Designing a minibinder against a bacterial type 11 methyltransferase

A methionine on a β-strand, offering both its backbone and its greasy side chain to a partner, marked this site on a bacterial type 11 methyltransferase. On one side lay a helix bearing charged and aromatic residues, and on the other a loop with a proline and a phenylalanine. Nothing was assayed, and all structures and effects on binding were model predictions.

Target sequence: MDDMNKIYCETKRYYNKYSDYYDKERTRGYYEFINDLEIDIVNTYIKNDNKILEVGCGTGIILNRISRVVHSKNIIGIDLSEKMLYEAKKKNLNVIMCNANMLPFKNNSFDIVYSFKVIPHIPEIENVIRDIDRVTKKDGLMILEFYNPISFKFLANKISCFFEGWKVYCRYDSLHKIKSYLPNNTKIIHIRGIRIFTFISILAKIPIISHIFRFLEENFCDNLILRNFGGYFVVVIKKC

Starting binder, 68 residues: SKIKLEVKDVKKKGGFYTVEQKYNGDKNIVIFDSKKKAEKFKKELEEHPEKYPEDFLKMIKSALDDDD

Modelled complex:
Amino acid sequence: MDDMNKIYCETKRYYNKYSDYYDKERTRGYYEFINDLEIDIVNTYIKNDNKILEVGCGTGIILNRISRVVHSKNIIGIDLSEKMLYEAKKKNLNVIMCNANMLPFKNNSFDIVYSFKVIPHIPEIENVIRDIDRVTKKDGLMILEFYNPISFKFLANKISCFFEGWKVYCRYDSLHKIKSYLPNNTKIIHIRGIRIFTFISILAKIPIISHIFRFLEENFCDNLILRNFGGYFVVVIKKC
Amino acid sequence: SKIKLEVKDVKKKGGFYTVEQKYNGDKNIVIFDSKKKAEKFKKELEEHPEKYPEDFLKMIKSALDDDD
Repeated sequence: MDDMNKIYCETKRYYNKYSDYYDKERTRGYYEFINDLEIDIVNTYIKNDNKILEVGCGTGIILNRISRVVHSKNIIGIDLSEKMLYEAKKKNLNVIMCNANMLPFKNNSFDIVYSFKVIPHIPEIENVIRDIDRVTKKDGLMILEFYNPISFKFLANKISCFFEGWKVYCRYDSLHKIKSYLPNNTKIIHIRGIRIFTFISILAKIPIISHIFRFLEENFCDNLILRNFGGYFVVVIKKC
Repeated sequence: SKIKLEVKDVKKKGGFYTVEQKYNGDKNIVIFDSKKKAEKFKKELEEHPEKYPEDFLKMIKSALDDDD
């Protein structure tokens, strides 16, 4: 309990400090392309009048993009960092500061709950998934992203953390492990691999090579074999 | 009926208006772009504390909706 609170405080402090630079770093180049792949999978499942929640919306980069295709009153973002949410509010997004472990919504509130790049930074992953499931409607979808332990991206991140020192809590969970966390009345209906080919960031900066990587990522992110080697994977989970 | 919902006064933070509420020790903050919307939301929470958290999303949407 006390160790979990310390991790949450350190994570909140990190993102509060980083919030001034977050949009600049995350809306350019390769990160914009990664956002496109994540956004595309959410857009595939959106239906008219869906009520949508983003868990860990940060400054609202992805929330803003999804908000363009749904009525603004039907989508809400949550995050732990007030400073990031002020940036999201500048984009006219509907946002709430709250803990993902204790979502302030009644059961079965949302047709789609999605979360990208956030859940791997939460130690109580089972509690978070359980509460996301609770607020998801029957027949609704949870679209959740995890960091893959069997990718070169995982090794590169480990090396980077070693040389740069301790930054923020980060966990890597295999698909097998993820399945063990899922509530019994759920079913995985789709898996997308992200960063399958771009595990060496220096090569992605070369323009011609960057175009080739984008083509490869776009065409193979849903491949039944190659998706398992992505640095991240997105799991589309139906609540039955 | 022993549910403890605490609703704090509207505060101006970061160029926006915030309403902080505490429910059984858990803190949530809703962020508004106008004082009018924030005060409307605060009033709804204070007048109907028994509806929290079940109607929380509805209260937020009602406060955001100047056009409806």

The binder's fourth strand ran alongside the target's V95, I96 and M97. Its second helix faced the target's I76, P104, F105 and F110, while K13 and F16, on its second and third strands, reached the target helix spanning E82 to K90. Each variant was made from the running best, initially the starting design, and compared with it.

1. The first variant changed D to R at position 26 and I to P at position 29, both in the fourth strand, and K to F at position 61 in the second helix. It ranked far lower and was dropped. R26 still met the target's M102, and F61 exchanged a like-charge approach to the target's K51 for contact with K73 and N94. P29 kept a backbone hydrogen bond to the target's M97 but lost E82, and binder K27 lost M97. Proline suits strands poorly, making it a plausible culprit.

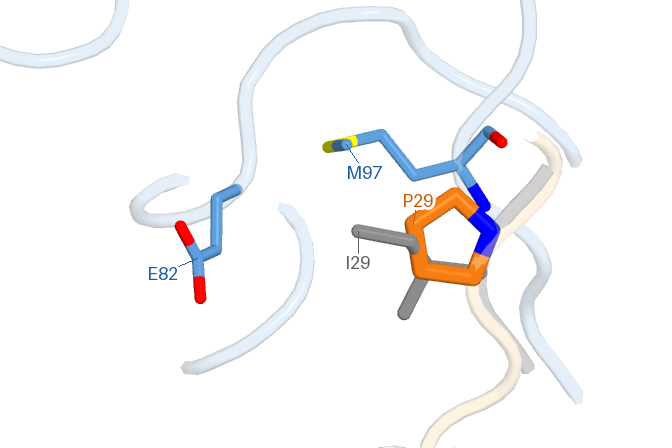
I to P at position 29 beside target E82 and M97, with the old side chain gray, the new one orange and target residues blue. Dashes in these pictures mark polar contacts in a single prediction; a bond that most other predictions lack is treated as absent in the text.

2. Changing I to R at position 29, L to Y at position 57 and K to E at position 61 was expected to reduce affinity sharply. The variant could not be placed reliably on the target, so its contacts were unknown. In the second helix, L57 had nestled against the target's I76, F105 and F110. A bulkier, more polar residue there, or a charge beside the target's M97, may have outweighed any relief of repulsion with its K51.

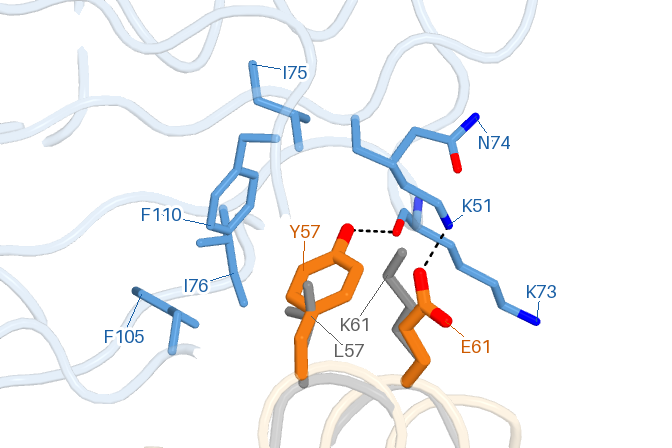
L to Y at position 57 and K to E at position 61, with target residues including K51, I76, F105 and F110.

3. Three fourth-strand changes, V to A at position 30, I to L at position 31 and F to L at position 32, were together predicted to be very harmful. No dependable binding arrangement emerged. V30 had touched the target's I96, and I31 its L85, Y86, K89 and V95, whereas F32 only grazed K89. All the replacements favor strands less, which may have loosened this edge.

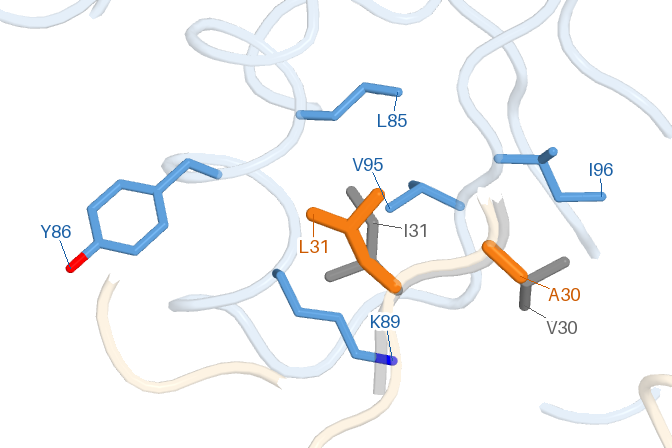
V to A at position 30 and I to L at position 31, with target L85, Y86, K89, V95 and I96.

4. With K to H at position 27 and N to K at position 28, the design ranked far lower. Its placement was uncertain. These fourth-strand residues had rested against the target, K27 on M97 and N28 on C98 and P104. Perhaps a long, charged lysine fitted badly where the compact asparagine had been.

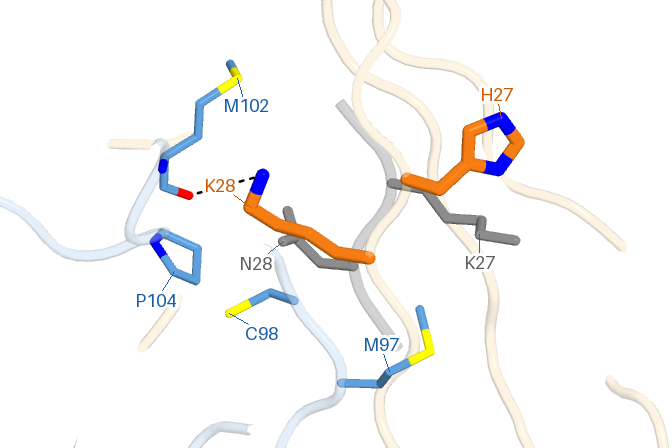
K to H at position 27 and N to K at position 28, with target M97, C98, M102 and P104.

5. The next variant, D to Q at position 26 with D to N at position 55, was expected to enhance affinity and became the running best. Q26 lay against the target's M102, as the aspartate had, and position 55 in the second helix had no lasting target contact before or after. Both changes removed a negative charge, but the contacts did not explain the gain.

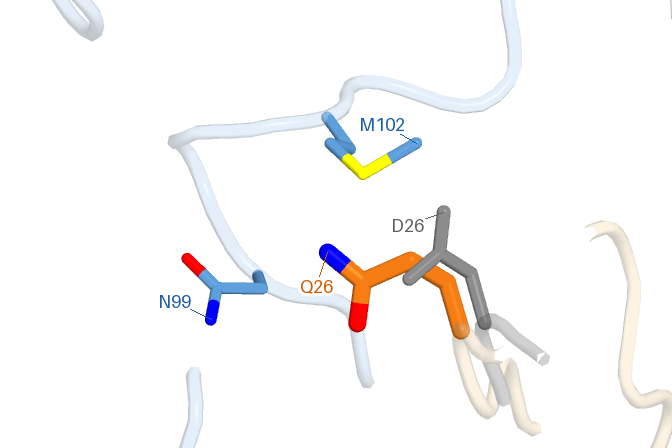
D to Q at position 26, with target N99 and M102.

6. Changing D to N at position 33 and I to F at position 60 was predicted to be harmless but no help, and neither change was kept. In the loop after the fourth strand, N33 replaced a glancing contact with the target's K89 by a hydrogen bond to N92. In the second helix, F60 left the target's I96 for I76 and N94. The effects may have cancelled, or both may have been small.

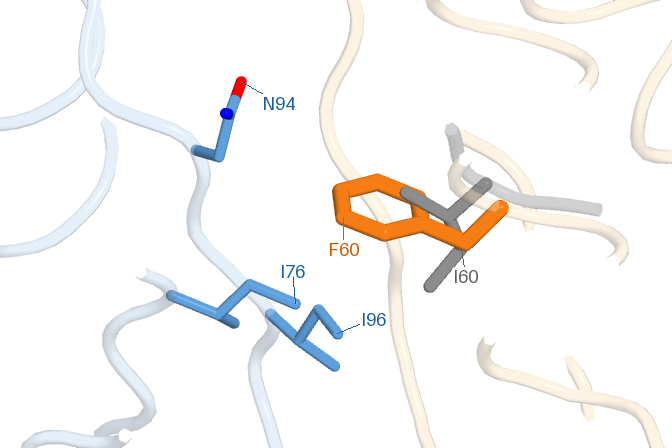
I to F at position 60, with target I76, N94 and I96.

7. Three second-helix changes, P to V at position 53, F to Y at position 56 and K to E at position 61, ranked far lower. The model found no convincing complex. P53 had touched the target's P104, and F56 its I96, P104 and F105. A tyrosine hydroxyl could be costly in such nonpolar surroundings, although the glutamate was also shared with the much poorer second variant.

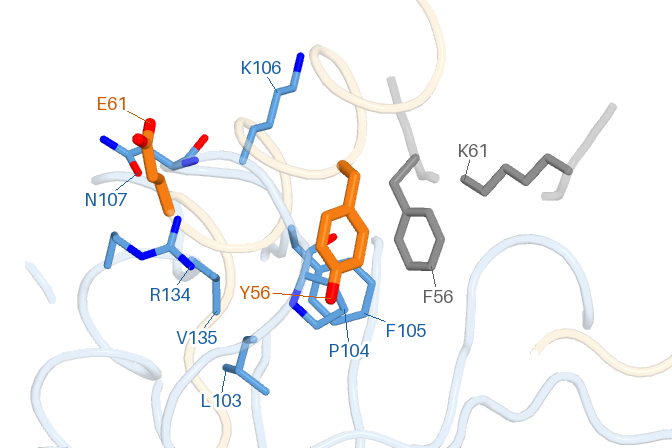
F to Y at position 56 and K to E at position 61, laid onto the earlier design's pose, with target residues including P104, F105 and K106.

8. A large reduction in affinity was expected from I to V at position 29 with L to N at position 57. The shorter V29 kept the backbone bond and side-chain contact with the target's M97 but no longer reached E82. N57 stayed on the target's F105 and hydrogen-bonded to S109, but lost F110, while binder E54 lost the target's K106. The new bond apparently could not replace the nonpolar contact given up.

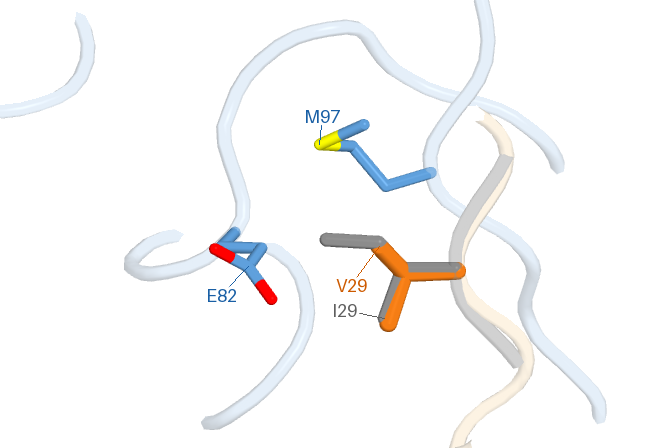
I to V at position 29, with target E82 and M97.

9. L to S at position 57 and L to T at position 64, both in the second helix, were predicted to be strongly harmful. The binder's position could not be established. The leucines had covered the target's F105 and F110, and its N94, respectively. Small hydroxyl-bearing residues would bury less surface and support a helix less well.

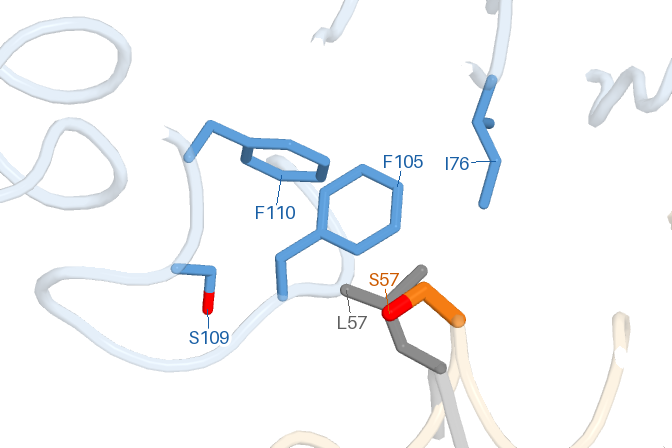
L to S at position 57, with target I76, F105, S109 and F110.

10. A variant carrying I to T at position 31 and F to Y at position 56 ranked far below the running best. It gave no trustworthy complex. Threonine kept isoleucine's branching but brought a hydroxyl to the site by the target's L85 and V95, and tyrosine added one to the ring that had met I96, P104 and F105. Either could have disturbed a nonpolar patch.

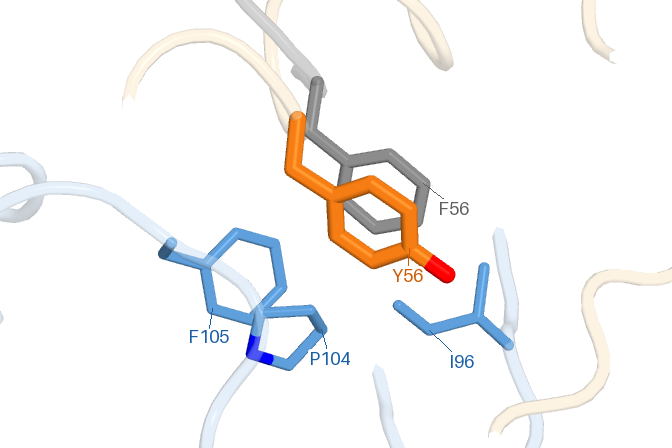
F to Y at position 56, with target I96, P104 and F105.

11. Pairing F to W at position 16 with I to N at position 29 was expected to reduce affinity greatly. In the third strand, W16 retained contact with the target's Y86, K89 and K90 and added a hydrogen bond to the Y86 backbone. N29 held on to the target's M97 and hydrogen-bonded to E82 instead of simply leaning on it, while binder K27 lost M97. Exposed hydrogen bonds compete with water and may have been poor compensation for isoleucine's hydrocarbon surface.

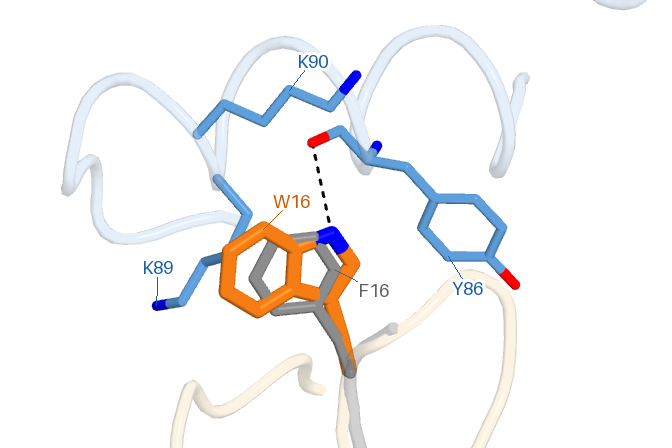
F to W at position 16, with target Y86, K89 and K90.

12. K to Q at position 13 and N to E at position 28 were jointly predicted to be very harmful. The docking was unreliable. From the second strand, K13 had touched the target's Y86 and formed a salt bridge with E82, which neutral glutamine could not reproduce. Position 28, next to the target's P104, had again received a charge, so the cause remained ambiguous.

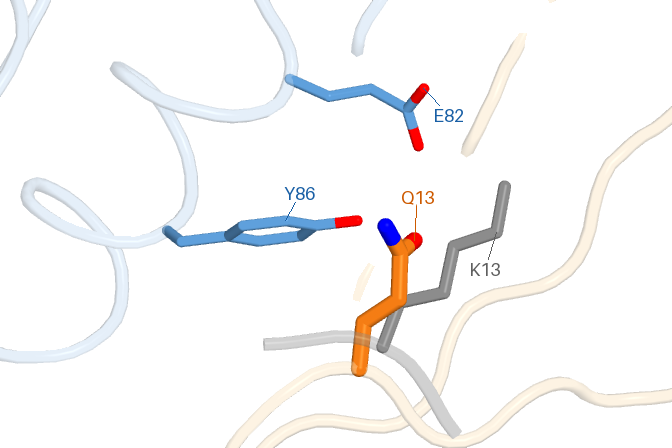
K to Q at position 13, laid onto the earlier design's pose, with target E82 and Y86.

13. The combination of I to F at position 31, P to I at position 53 and K to Y at position 61 ranked higher and became the running best. F31 kept the target's L85, K89 and V95, gave up Y86, and made its backbone hydrogen bond with V95 rather than K89. I53 extended from the target's P104 to F105 and K106, though binder E54 lost its hold on K106. Y61 lay against the target's K51 and I76 without the former repulsion. Closer strand pairing, broader nonpolar cover and charge relief could each have contributed.

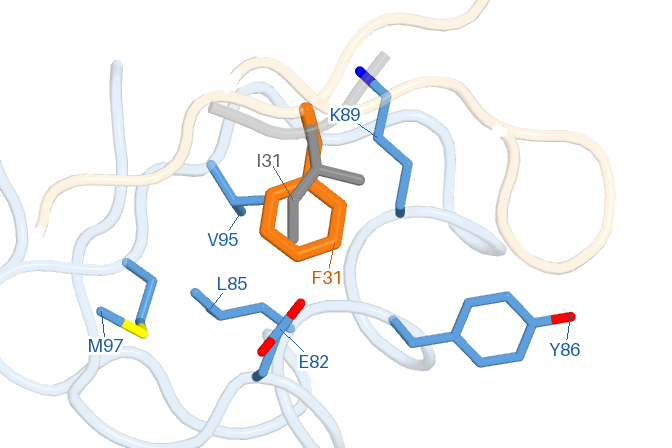
I to F at position 31, with target E82, L85, Y86, K89, V95 and M97.

14. Changing F to M at both positions 31 and 32 was expected to reduce affinity severely. No well-defined complex was obtained. F31 had sat among the target's L85, K89 and V95, and flexible methionine may have filled that space less firmly. F32 scarcely met the target, so any cost there might have arisen within the binder's fold.

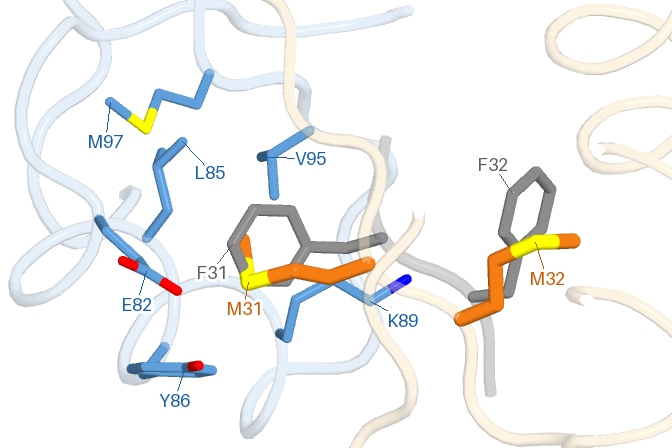
F to M at positions 31 and 32, with target residues including L85, K89 and V95.

15. E to I at position 54 and L to E at position 57, both in the second helix, ranked far lower. Position 54 only brushed the target's K106 in either form. E57 touched the target's F105 and K106 and hydrogen-bonded to S109, but abandoned F110, and binder F31 lost its backbone bond with the target's V95. As with asparagine, a polar bond seemed a poor substitute for leucine's fit against the aromatic rings.

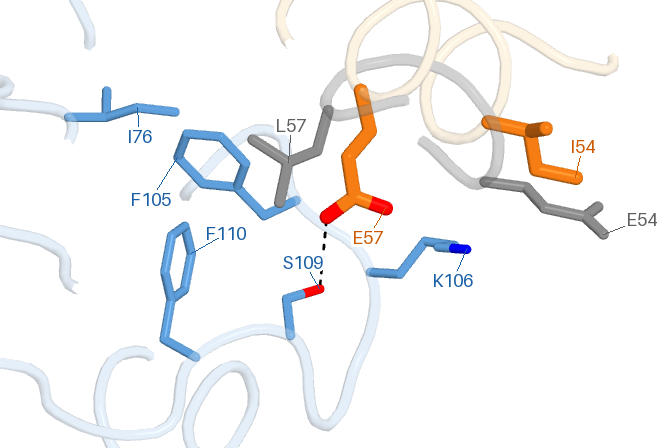
E to I at position 54 and L to E at position 57, with target I76, F105, K106, S109 and F110.

16. K to R at position 27, I to E at position 29 and L to N at position 64 were predicted to be highly harmful. The binding mode was unresolved. R27 preserved a positive charge at a position near the target's K12, E29 put an acid where isoleucine had touched the target's E82 and M97, and N64 replaced a leucine lying on its K73 and N94. Repulsion from E82 was one possible cause.

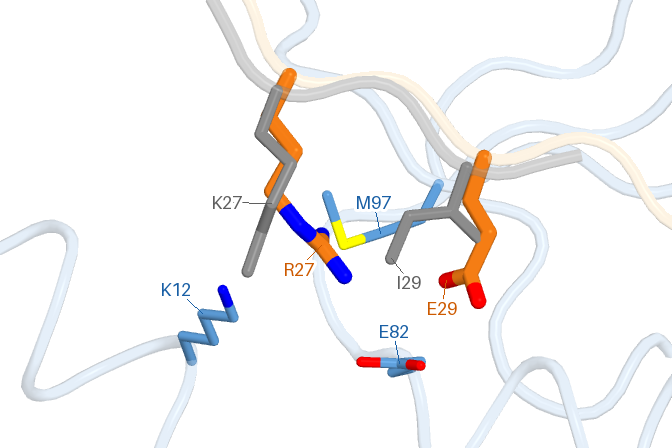
K to R at position 27 and I to E at position 29, laid onto the earlier design's pose, with target K12, E82 and M97.

17. With G to D at position 14, Y to F at position 61 and D to P at position 65, the variant ranked lower and was set aside. Loop residue 14 lost its backbone hydrogen bond to the target's Y86. F61 kept the target's I76 but moved from K51 to K73, and P65, in the second helix, traded a salt bridge with K73 for a backbone hydrogen bond. Binder K13 and I29 also lost their interactions with the target's E82, and binder L64 left the target's N94. The broken salt bridges may have accounted for part of the decline.

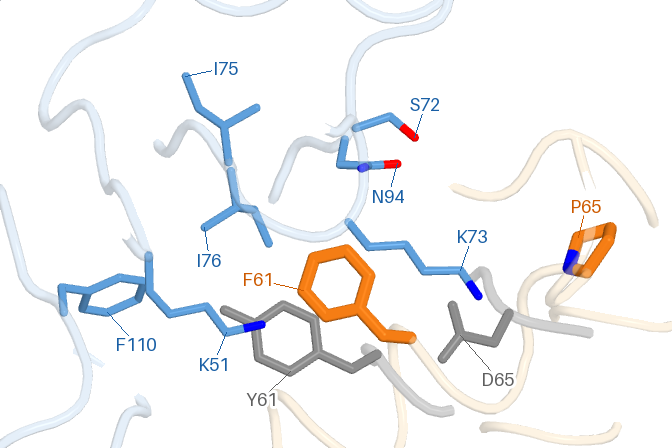
Y to F at position 61 and D to P at position 65, with target residues including K51, K73 and I76.

18. D to N at position 33 and D to V at position 66, both in loops, were expected to enhance affinity and were kept. N33 again hydrogen-bonded to the target's N92, while position 66 had no persistent target contact in either form. Binder Q26 gained a hydrogen bond to the target's M102 backbone, and binder F31 a backbone bond to its K89. Binder K27 was no longer near the target's K12, and binder Y61 left the target's I76. Since N33 had brought no net gain alongside F60, neither change could be credited alone.

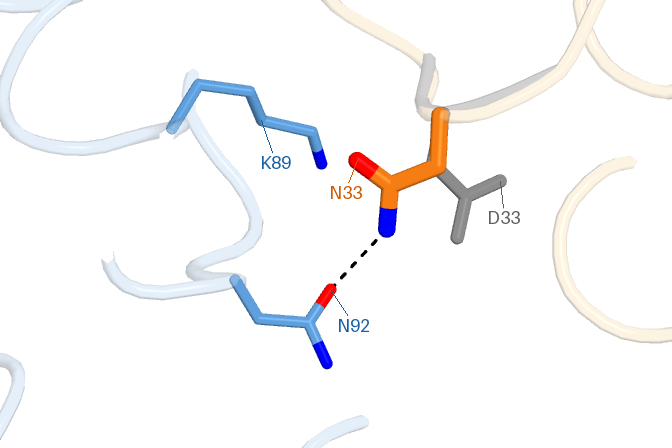
D to N at position 33, with target K89 and N92.

Variant 18 was the best overall, ranking far higher than the start with a confidently predicted interface. It carried Q26, F31, N33, I53, N55, Y61 and V66.

Final binder: SKIKLEVKDVKKKGGFYTVEQKYNGQKNIVFFNSKKKAEKFKKELEEHPEKYIENFLKMIYSALDVDD

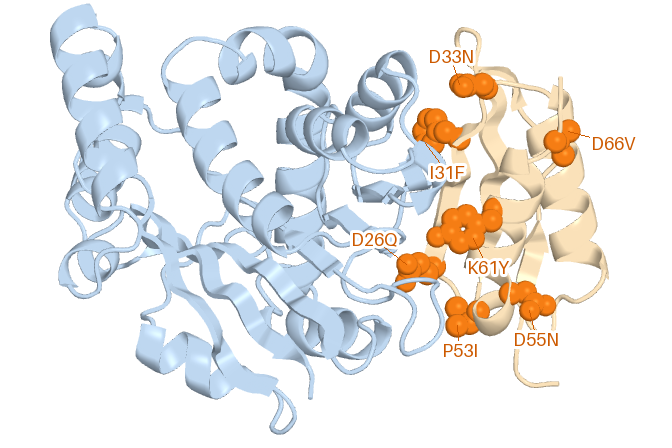
The final complex, with the target pale blue, the binder pale orange and side chains that differ from the start as orange spheres.

The predictions favored a binder strand paired with the target's V95 and M97, with isoleucine at position 29, valine at 30 against the target's I96, and phenylalanine at 31 against its L85, K89 and V95. In the binder's second helix, they favored nonpolar I53, F56, L57 and I60 over the target's I96, P104, F105 and F110, with tyrosine at 61 beside its K51 and K73. Around this core, the best design kept binder F16 on the target's Y86, K89 and K90, glycine at 14, and salt bridges from binder K13 to target E82 and binder D65 to target K73. Neutral amides at binder positions 26 and 33 bonded to the target's M102 and N92.

The predictions argued against replacing binder I29 or L57, adding a hydroxyl at 31 or 56, placing a charge at 28, or making 64 polar, although no change was tested alone. Above all, they disfavored giving up nonpolar contact in the core for an extra hydrogen bond.